User: The target is a bacterial ABM domain-containing protein, and the binder is a nanobody. How does the starting design sit?

Target: MWRSDDGPILFRNTMRITDGHLEEFRDAVRRAVEFVEAHGPQLMVDVFVDEERMVAHSYQLYRDSDAIREHWQLSDPYIRGVMEHCAVESFEVHGDPDDDIRAGLRPMAEGGVPLTITGRTVGFARFV

Starting nanobody: EVQLVESGGGLVQAGGSLRLSCVASGITGDFTYVAWYRQPPGNERDWVATIISGLTFYADSVKGRFTVSRDNAKNTLYLQMNSLEPEDTATYYCWDLIYSIWGQGTLVTVSS

This is the structural model for those sequences.
Amino acid sequence: MWRSDDGPILFRNTMRITDGHLEEFRDAVRRAVEFVEAHGPQLMVDVFVDEERMVAHSYQLYRDSDAIREHWQLSDPYIRGVMEHCAVESFEVHGDPDDDIRAGLRPMAEGGVPLTITGRTVGFARFV
Amino acid sequence: EVQLVESGGGLVQAGGSLRLSCVASGITGDFTYVAWYRQPPGNERDWVATIISGLTFYADSVKGRFTVSRDNAKNTLYLQMNSLEPEDTATYYCWDLIYSIWGQGTLVTVSS
């Protein structure tokens, strides 16, 4: 159980799927998730698609800030592949990413994407 | 070891243009999460522009005048600066998010 910001970091990315790109988006997401399951540092990746609203939510759990940087370095072609079919509508960070991660996310907020970073009060994770 | 080297700075008249380069060496992947910052004389370092995985973002003060781009084959980040103003005078720095490192900077002086 974590009682401070020393625990893992959770990203919630809300994406607006480009009109007419639903199947391309799904295919790109599948390829990205398969890649990170096999090779990526995430403790959890889960993606949900609301077809009626053409919106997707991605949840990604990272052990720490280094895991975030590792994912960005390792998975860049797959991230770009997904982003060809959507735009970020909002981005939420739960936990305490380091200053370099915070600086890296700042441009998104200044570009008009709602960004929140919220510290942990308490939490735990249980995996089978 | 990873190093970033900026170049292309110099003296330019107001209204002029200049292109800065930042070359990365020693990296083990694409040069894809990078930014330009600048530090005006006697002031704090300010954010200018960023590329994150092909997406570009600009500070309001440079929007429409500056363009950031990248050549992955050369591991080089560019900053095209047009319609330069004396307020753009600064040392310009390249920053890599993945390796958390700065270049040494290149000085741009815009004369009135």

Advisor: All structures and outcomes here come from computation, not experiment. Numbering runs sequentially along each chain.

The nanobody lies mainly against helices. Its CDR1 meets target Trp72 and Asp76, while CDR2 reaches Asp76, Pro107 and Met108, with framework Trp47 alongside. CDR3 covers target Trp72, Gln73, Asp100, Ile101 and Gly104. Each mutant is compared with its parent, the best design so far.

User: Binder Tyr33 in CDR1 rests on target Trp72, and Ser53 in CDR2 hydrogen-bonds to target Asp76. What do Y33F and S53N do?

Advisor: The mutant comes out ahead in the prediction and becomes the parent. Phe33 keeps Trp72 and adds target Gly104. Asn53 keeps the Asp76 bond, adds one to the Trp72 backbone and touches target Ile79. The longer amide probably bridges more partners, though either substitution could explain the gain.

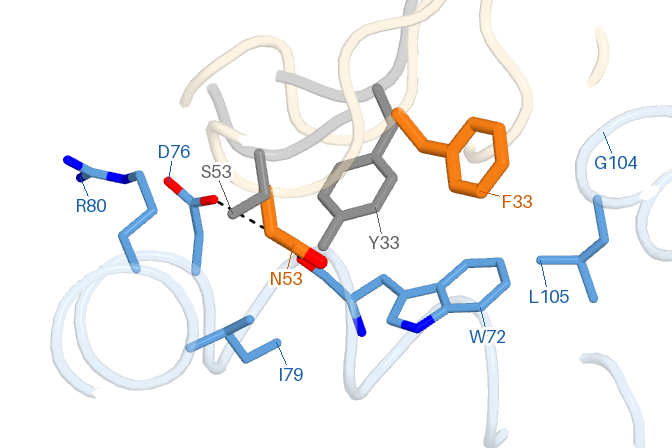
Y33F and S53N near target Trp72, Asp76, Ile79 and Gly104, with old side chains gray, new ones orange and target residues blue. Only one of the repeated predictions is pictured each time, with dashes for its possible hydrogen bonds; a bond that most other predictions lack is treated as absent in the text.

User: What about reversing that with N53S and adding Y99H, where CDR3's Tyr99 hydrogen-bonds to target Gln73?

Advisor: This ranks lower, so the parent stays. Ser53 loses the Trp72 backbone bond, and His99 only grazes Gln73. Either loss could matter.

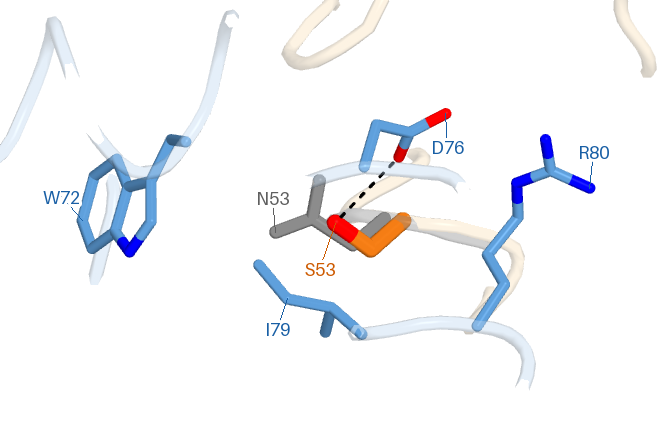
N53S beside target Trp72, Asp76 and Ile79.

User: Binder Thr32 lies against target Gln73 and Asp76, and Phe57 against target Met108. How do T32W and F57I fare?

Advisor: They are predicted to be severely damaging, and no reliable complex emerges. Tryptophan may crowd the helix, but the isoleucine could also be responsible.

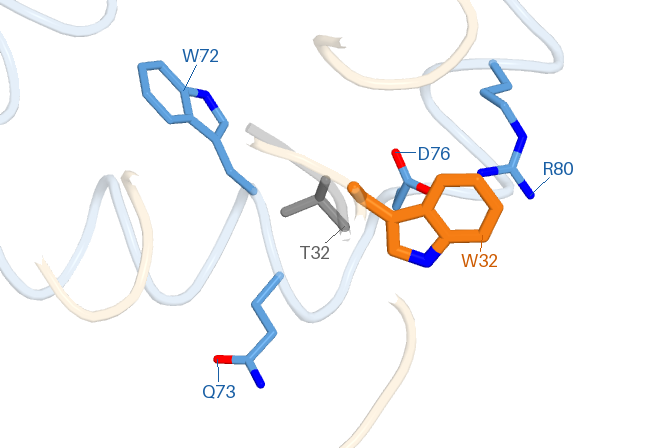
T32W near target Trp72, Gln73 and Asp76.

User: And F57H with Y99I, at the binder's contacts with target Met108 and Gln73?

Advisor: The pair falls far behind in the prediction, with its placement uncertain. Histidine is a more polar partner for methionine, and isoleucine cannot make the tyrosine's hydrogen bond, so both are suspects.

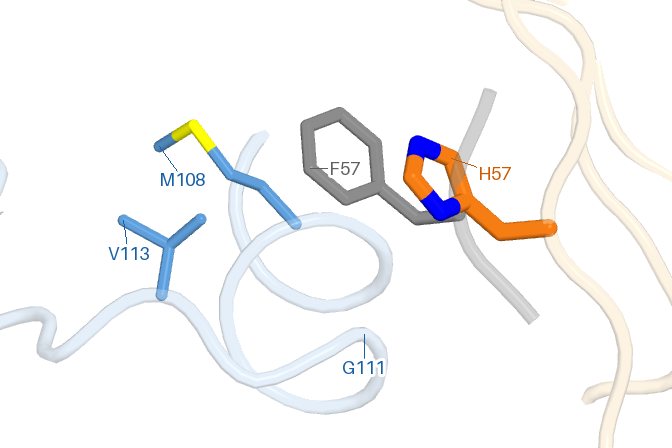
F57H near target Met108, Gly111 and Val113.

User: Binder Ser100 in CDR3 hydrogen-bonds to target Asp100. What happens with S100N?

Advisor: It ranks far lower, and the docking becomes unreliable. Asparagine can also donate hydrogen bonds, so the site probably depends on serine's short reach.

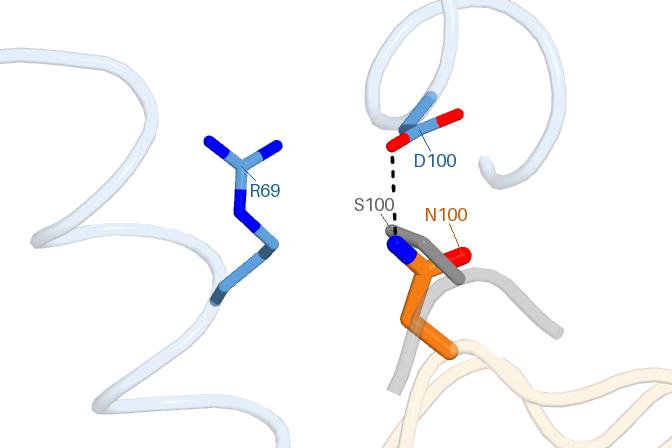
S100N near target Arg69 and Asp100.

User: Binder Phe33 touches target Trp72 and Gly104, while Leu97 touches target Trp72, Asp100 and Ile101. What about F33E with L97R?

Advisor: The mutant underperforms badly in silico and has no settled position. Burying charges against this largely nonpolar patch is probably costly.

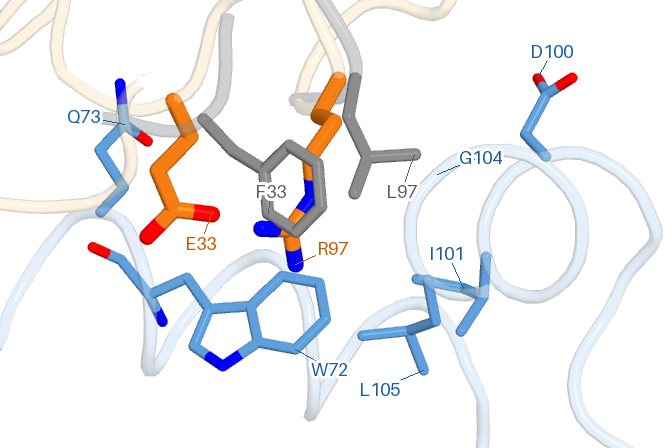
F33E and L97R, overlaid on the parent's pose, near target Trp72, Asp100 and Ile101.

User: And F33L with L97F, at those same contacts?

Advisor: These also rank far lower, without a dependable binding mode. Both residues remain hydrophobic, which suggests that shape matters at one or both positions.

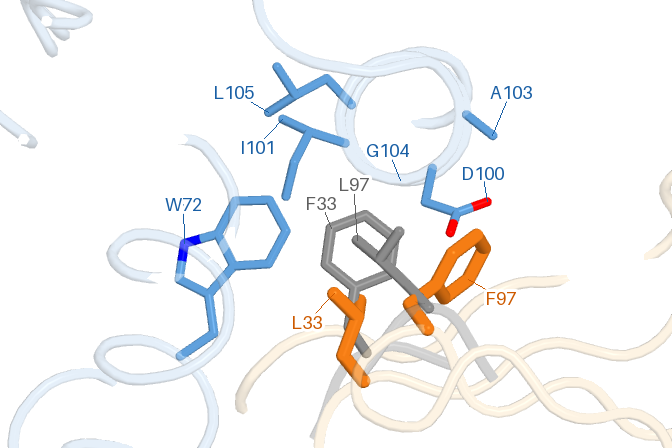
F33L and L97F near target Trp72, Ile101 and Gly104.

User: Binder Asn53 bonds to target Trp72 and Asp76, whereas Tyr58 only brushes target Glu110 and Gly111. What do N53D and Y58L give?

Advisor: The mutant ends up far behind in the prediction, with no trustworthy complex. A carboxylate facing Asp76 is a plausible cause, though this pair cannot establish that.

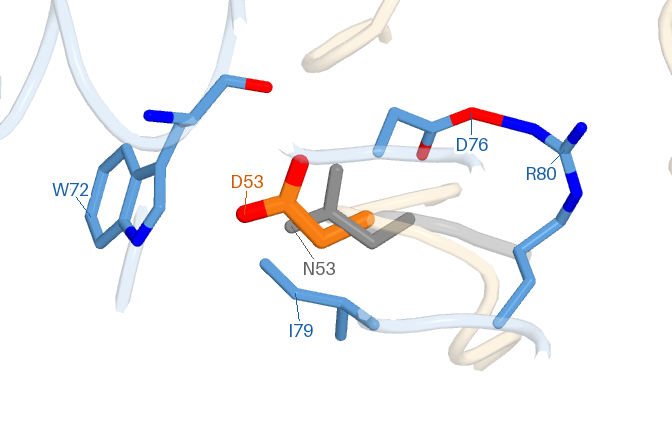
N53D near target Trp72, Asp76 and Arg80.

User: What does N53D do alone, at those same bonds?

Advisor: It too is predicted to be severely damaging, with the docking unresolved, so Y58L is not needed to explain the previous result. Aspartate cannot donate the amide's hydrogen bonds and probably repels target Asp76.

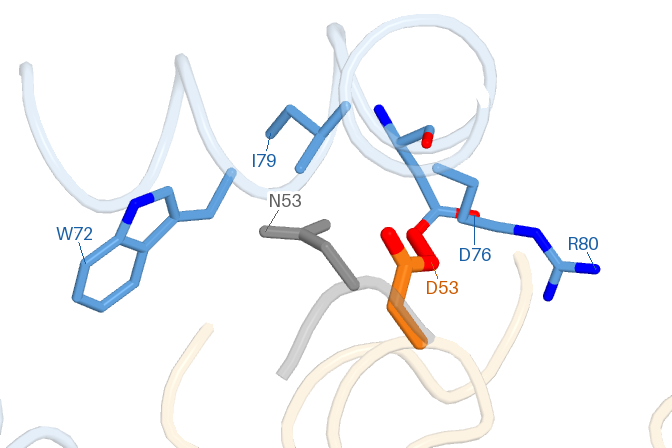
N53D beside target Trp72, Asp76 and Ile79.

User: Binder Ile52 in CDR2 leans on target Met108. How does I52L compare?

Advisor: It outperforms the parent in silico and is carried forward. Leu52 meets target Trp72 instead. Moving the branch farther from the backbone probably lets it fit against the indole ring.

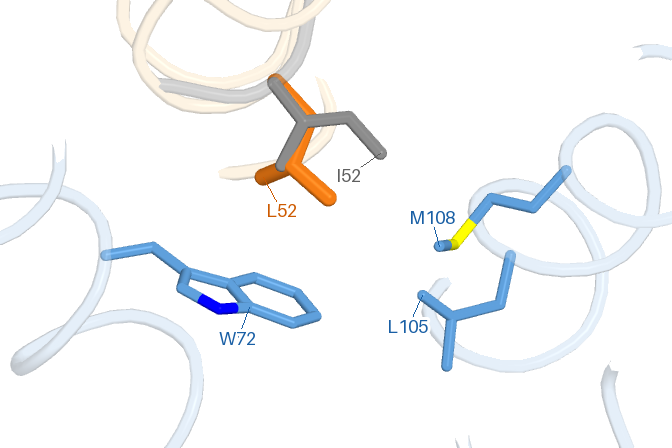
I52L among target Trp72, Leu105 and Met108.

User: What about N53K with Y99L, replacing the binder side chains that bond to target Trp72, Asp76 and Gln73?

Advisor: The mutant ranks far lower and cannot be placed reliably. Lysine complements Asp76 in charge, but may be too long and lies near target Arg80. Leucine's inability to bond with Gln73 could contribute too.

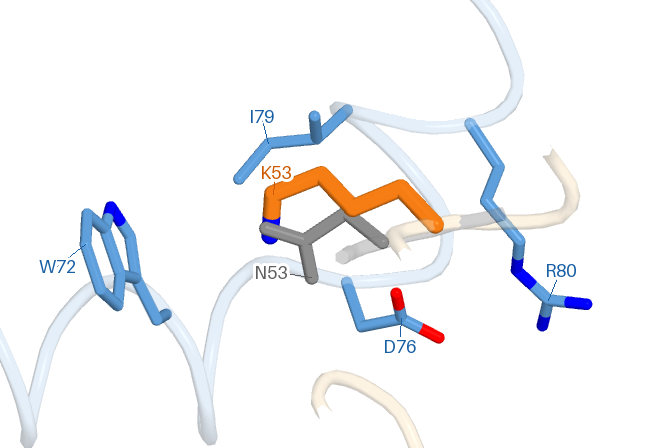
N53K near target Trp72, Asp76 and Arg80.

User: Binder Gly29 in CDR1 has no consistent target contact. What does G29Q do?

Advisor: It is predicted to be tolerated, ranking about level, and is not kept. Gln29 touches and hydrogen-bonds to target Gln73, but the new contact brings no clear benefit.

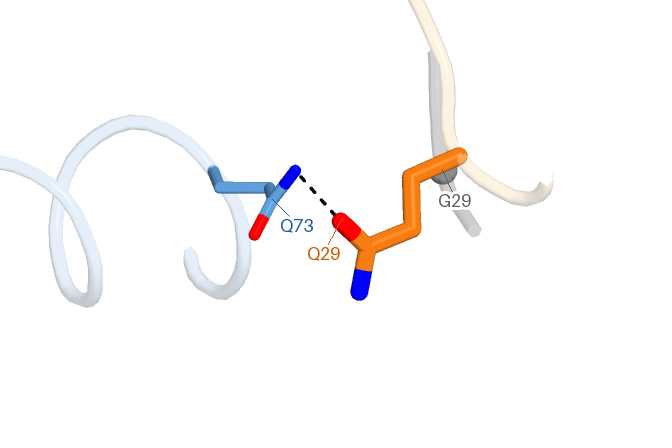
G29Q beside target Gln73.

User: Binder Thr32 now bonds to the target's Trp72 backbone and touches Gln73 and Asp76, while Phe57 meets target Met108 and Val113. What about T32S with F57L?

Advisor: This mutant comes out far ahead in the prediction and becomes the parent. Ser32 keeps the backbone bond but sheds the other contacts. Leu57 lies on target Met108 and Gly111, and binder Trp47 also reaches Gly111, while binder Leu55 loses target Met83. Smaller side chains may let the surfaces settle closer, although the credit cannot be divided between them.

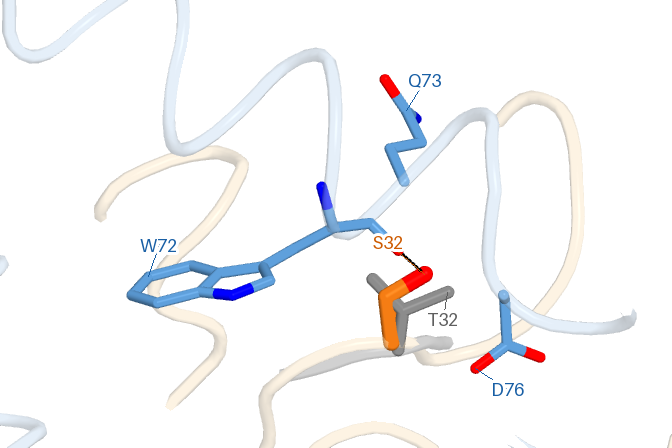
T32S near target Trp72, Gln73 and Asp76.

User: Binder Leu97 touches target Arg69, Trp72, Asp100 and Ile101, and Ile98 touches target Arg69, Trp72 and Gln73. How do L97I and I98F fare?

Advisor: They underperform heavily in silico, leaving no credible pose. Altered branching or added bulk may disrupt CDR3's fit around Trp72.

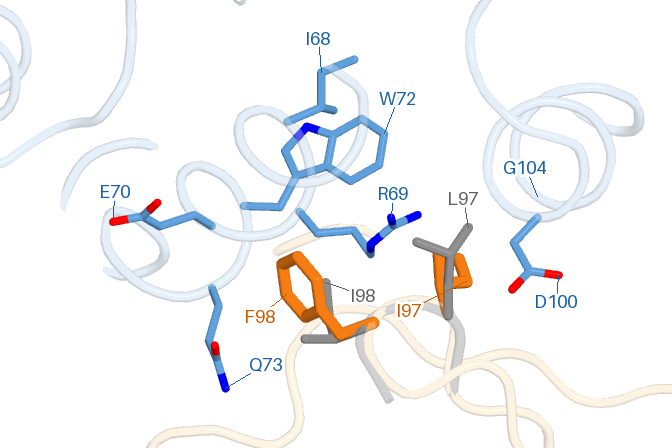
L97I and I98F, overlaid on the parent's pose, near target Arg69, Trp72, Gln73 and Asp100.

User: And Y99H alone, at the binder's hydrogen bond to target Gln73?

Advisor: It ranks about the same, and the parent stays. His99 scarcely reaches Gln73, while contacts appear elsewhere with target Arg80 and Ala103. The tyrosine's bond thus seems dispensable, which points to N53S in the earlier N53S and Y99H mutant, although the parent has since changed.

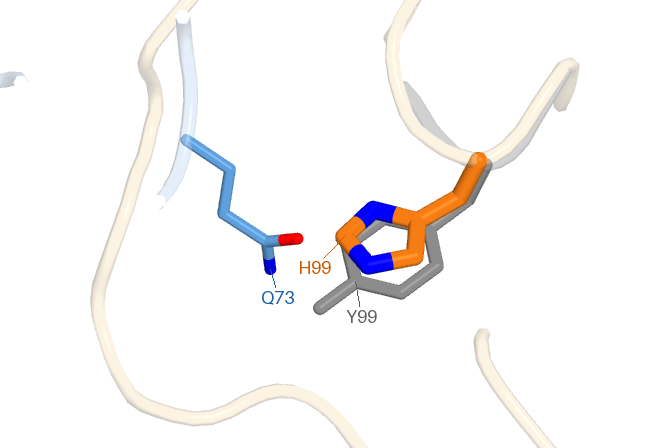
Y99H beside target Gln73.

User: Binder Leu57 sits on target Met108 and Gly111. What is the effect of L57N?

Advisor: It ranks far lower and is dropped. Asn57 only skims target Pro107, Met108 and Gly111. Binder Trp47 also loses Gly111, and binder Leu97 loses target Arg69. Asparagine is close to leucine in size, so its polarity probably suits this hydrophobic surface poorly.

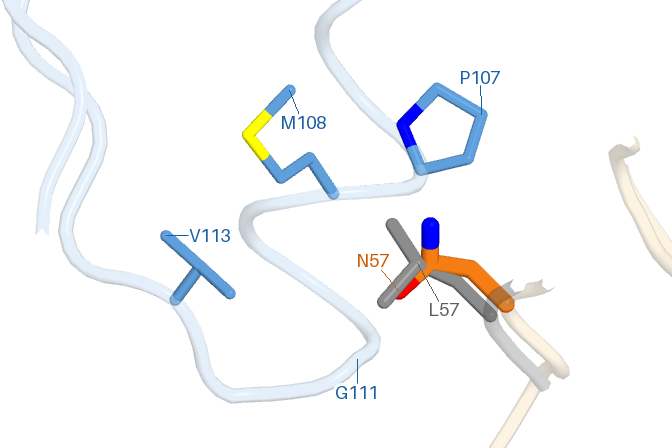
L57N near target Pro107, Met108 and Gly111.

User: Which design is best overall?

Advisor: The one carrying T32S, Y33F, I52L, S53N and F57L, which ranks far above the start and has a confidently predicted interface.

Final nanobody: EVQLVESGGGLVQAGGSLRLSCVASGITGDFSFVAWYRQPPGNERDWVATILNGLTLYADSVKGRFTVSRDNAKNTLYLQMNSLEPEDTATYYCWDLIYSIWGQGTLVTVSS

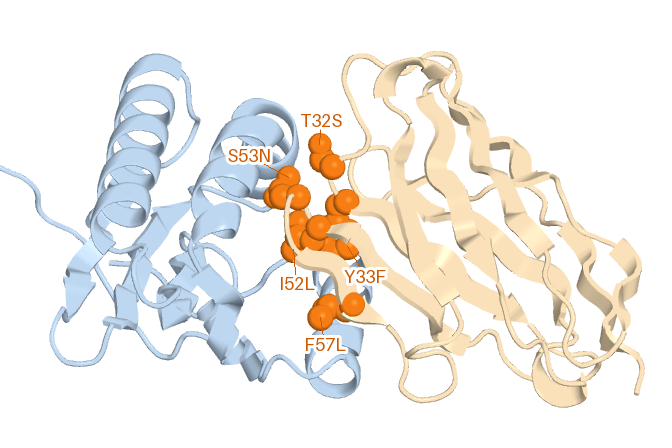
The final complex, with the target pale blue, the binder pale orange and side chains that differ from the start as orange spheres.

User: What does this target want from a binder?

Advisor: The predictions favor closely fitted hydrophobic side chains around target Trp72, supplied by binder Phe33, Leu52, Leu97 and Ile98. They also favor nonpolar cover over the target's Pro107 to Gly111 stretch, from binder Trp47 and Leu57.

The preferred polar residues are compact and neutral: binder Asn53 for target Asp76 and the Trp72 backbone, Ser32 for that same backbone, and Ser100 for target Asp100. Side-chain bonds to target Gln73 from binder positions 29 and 99 seem to matter little.

The clearest things to avoid are aspartate at binder position 53 and asparagine at 57 or 100. Paired substitutions also argue, less directly, against lysine at 53, bulk at 32, and charge or altered shape among the hydrophobic residues at 33, 97 and 98.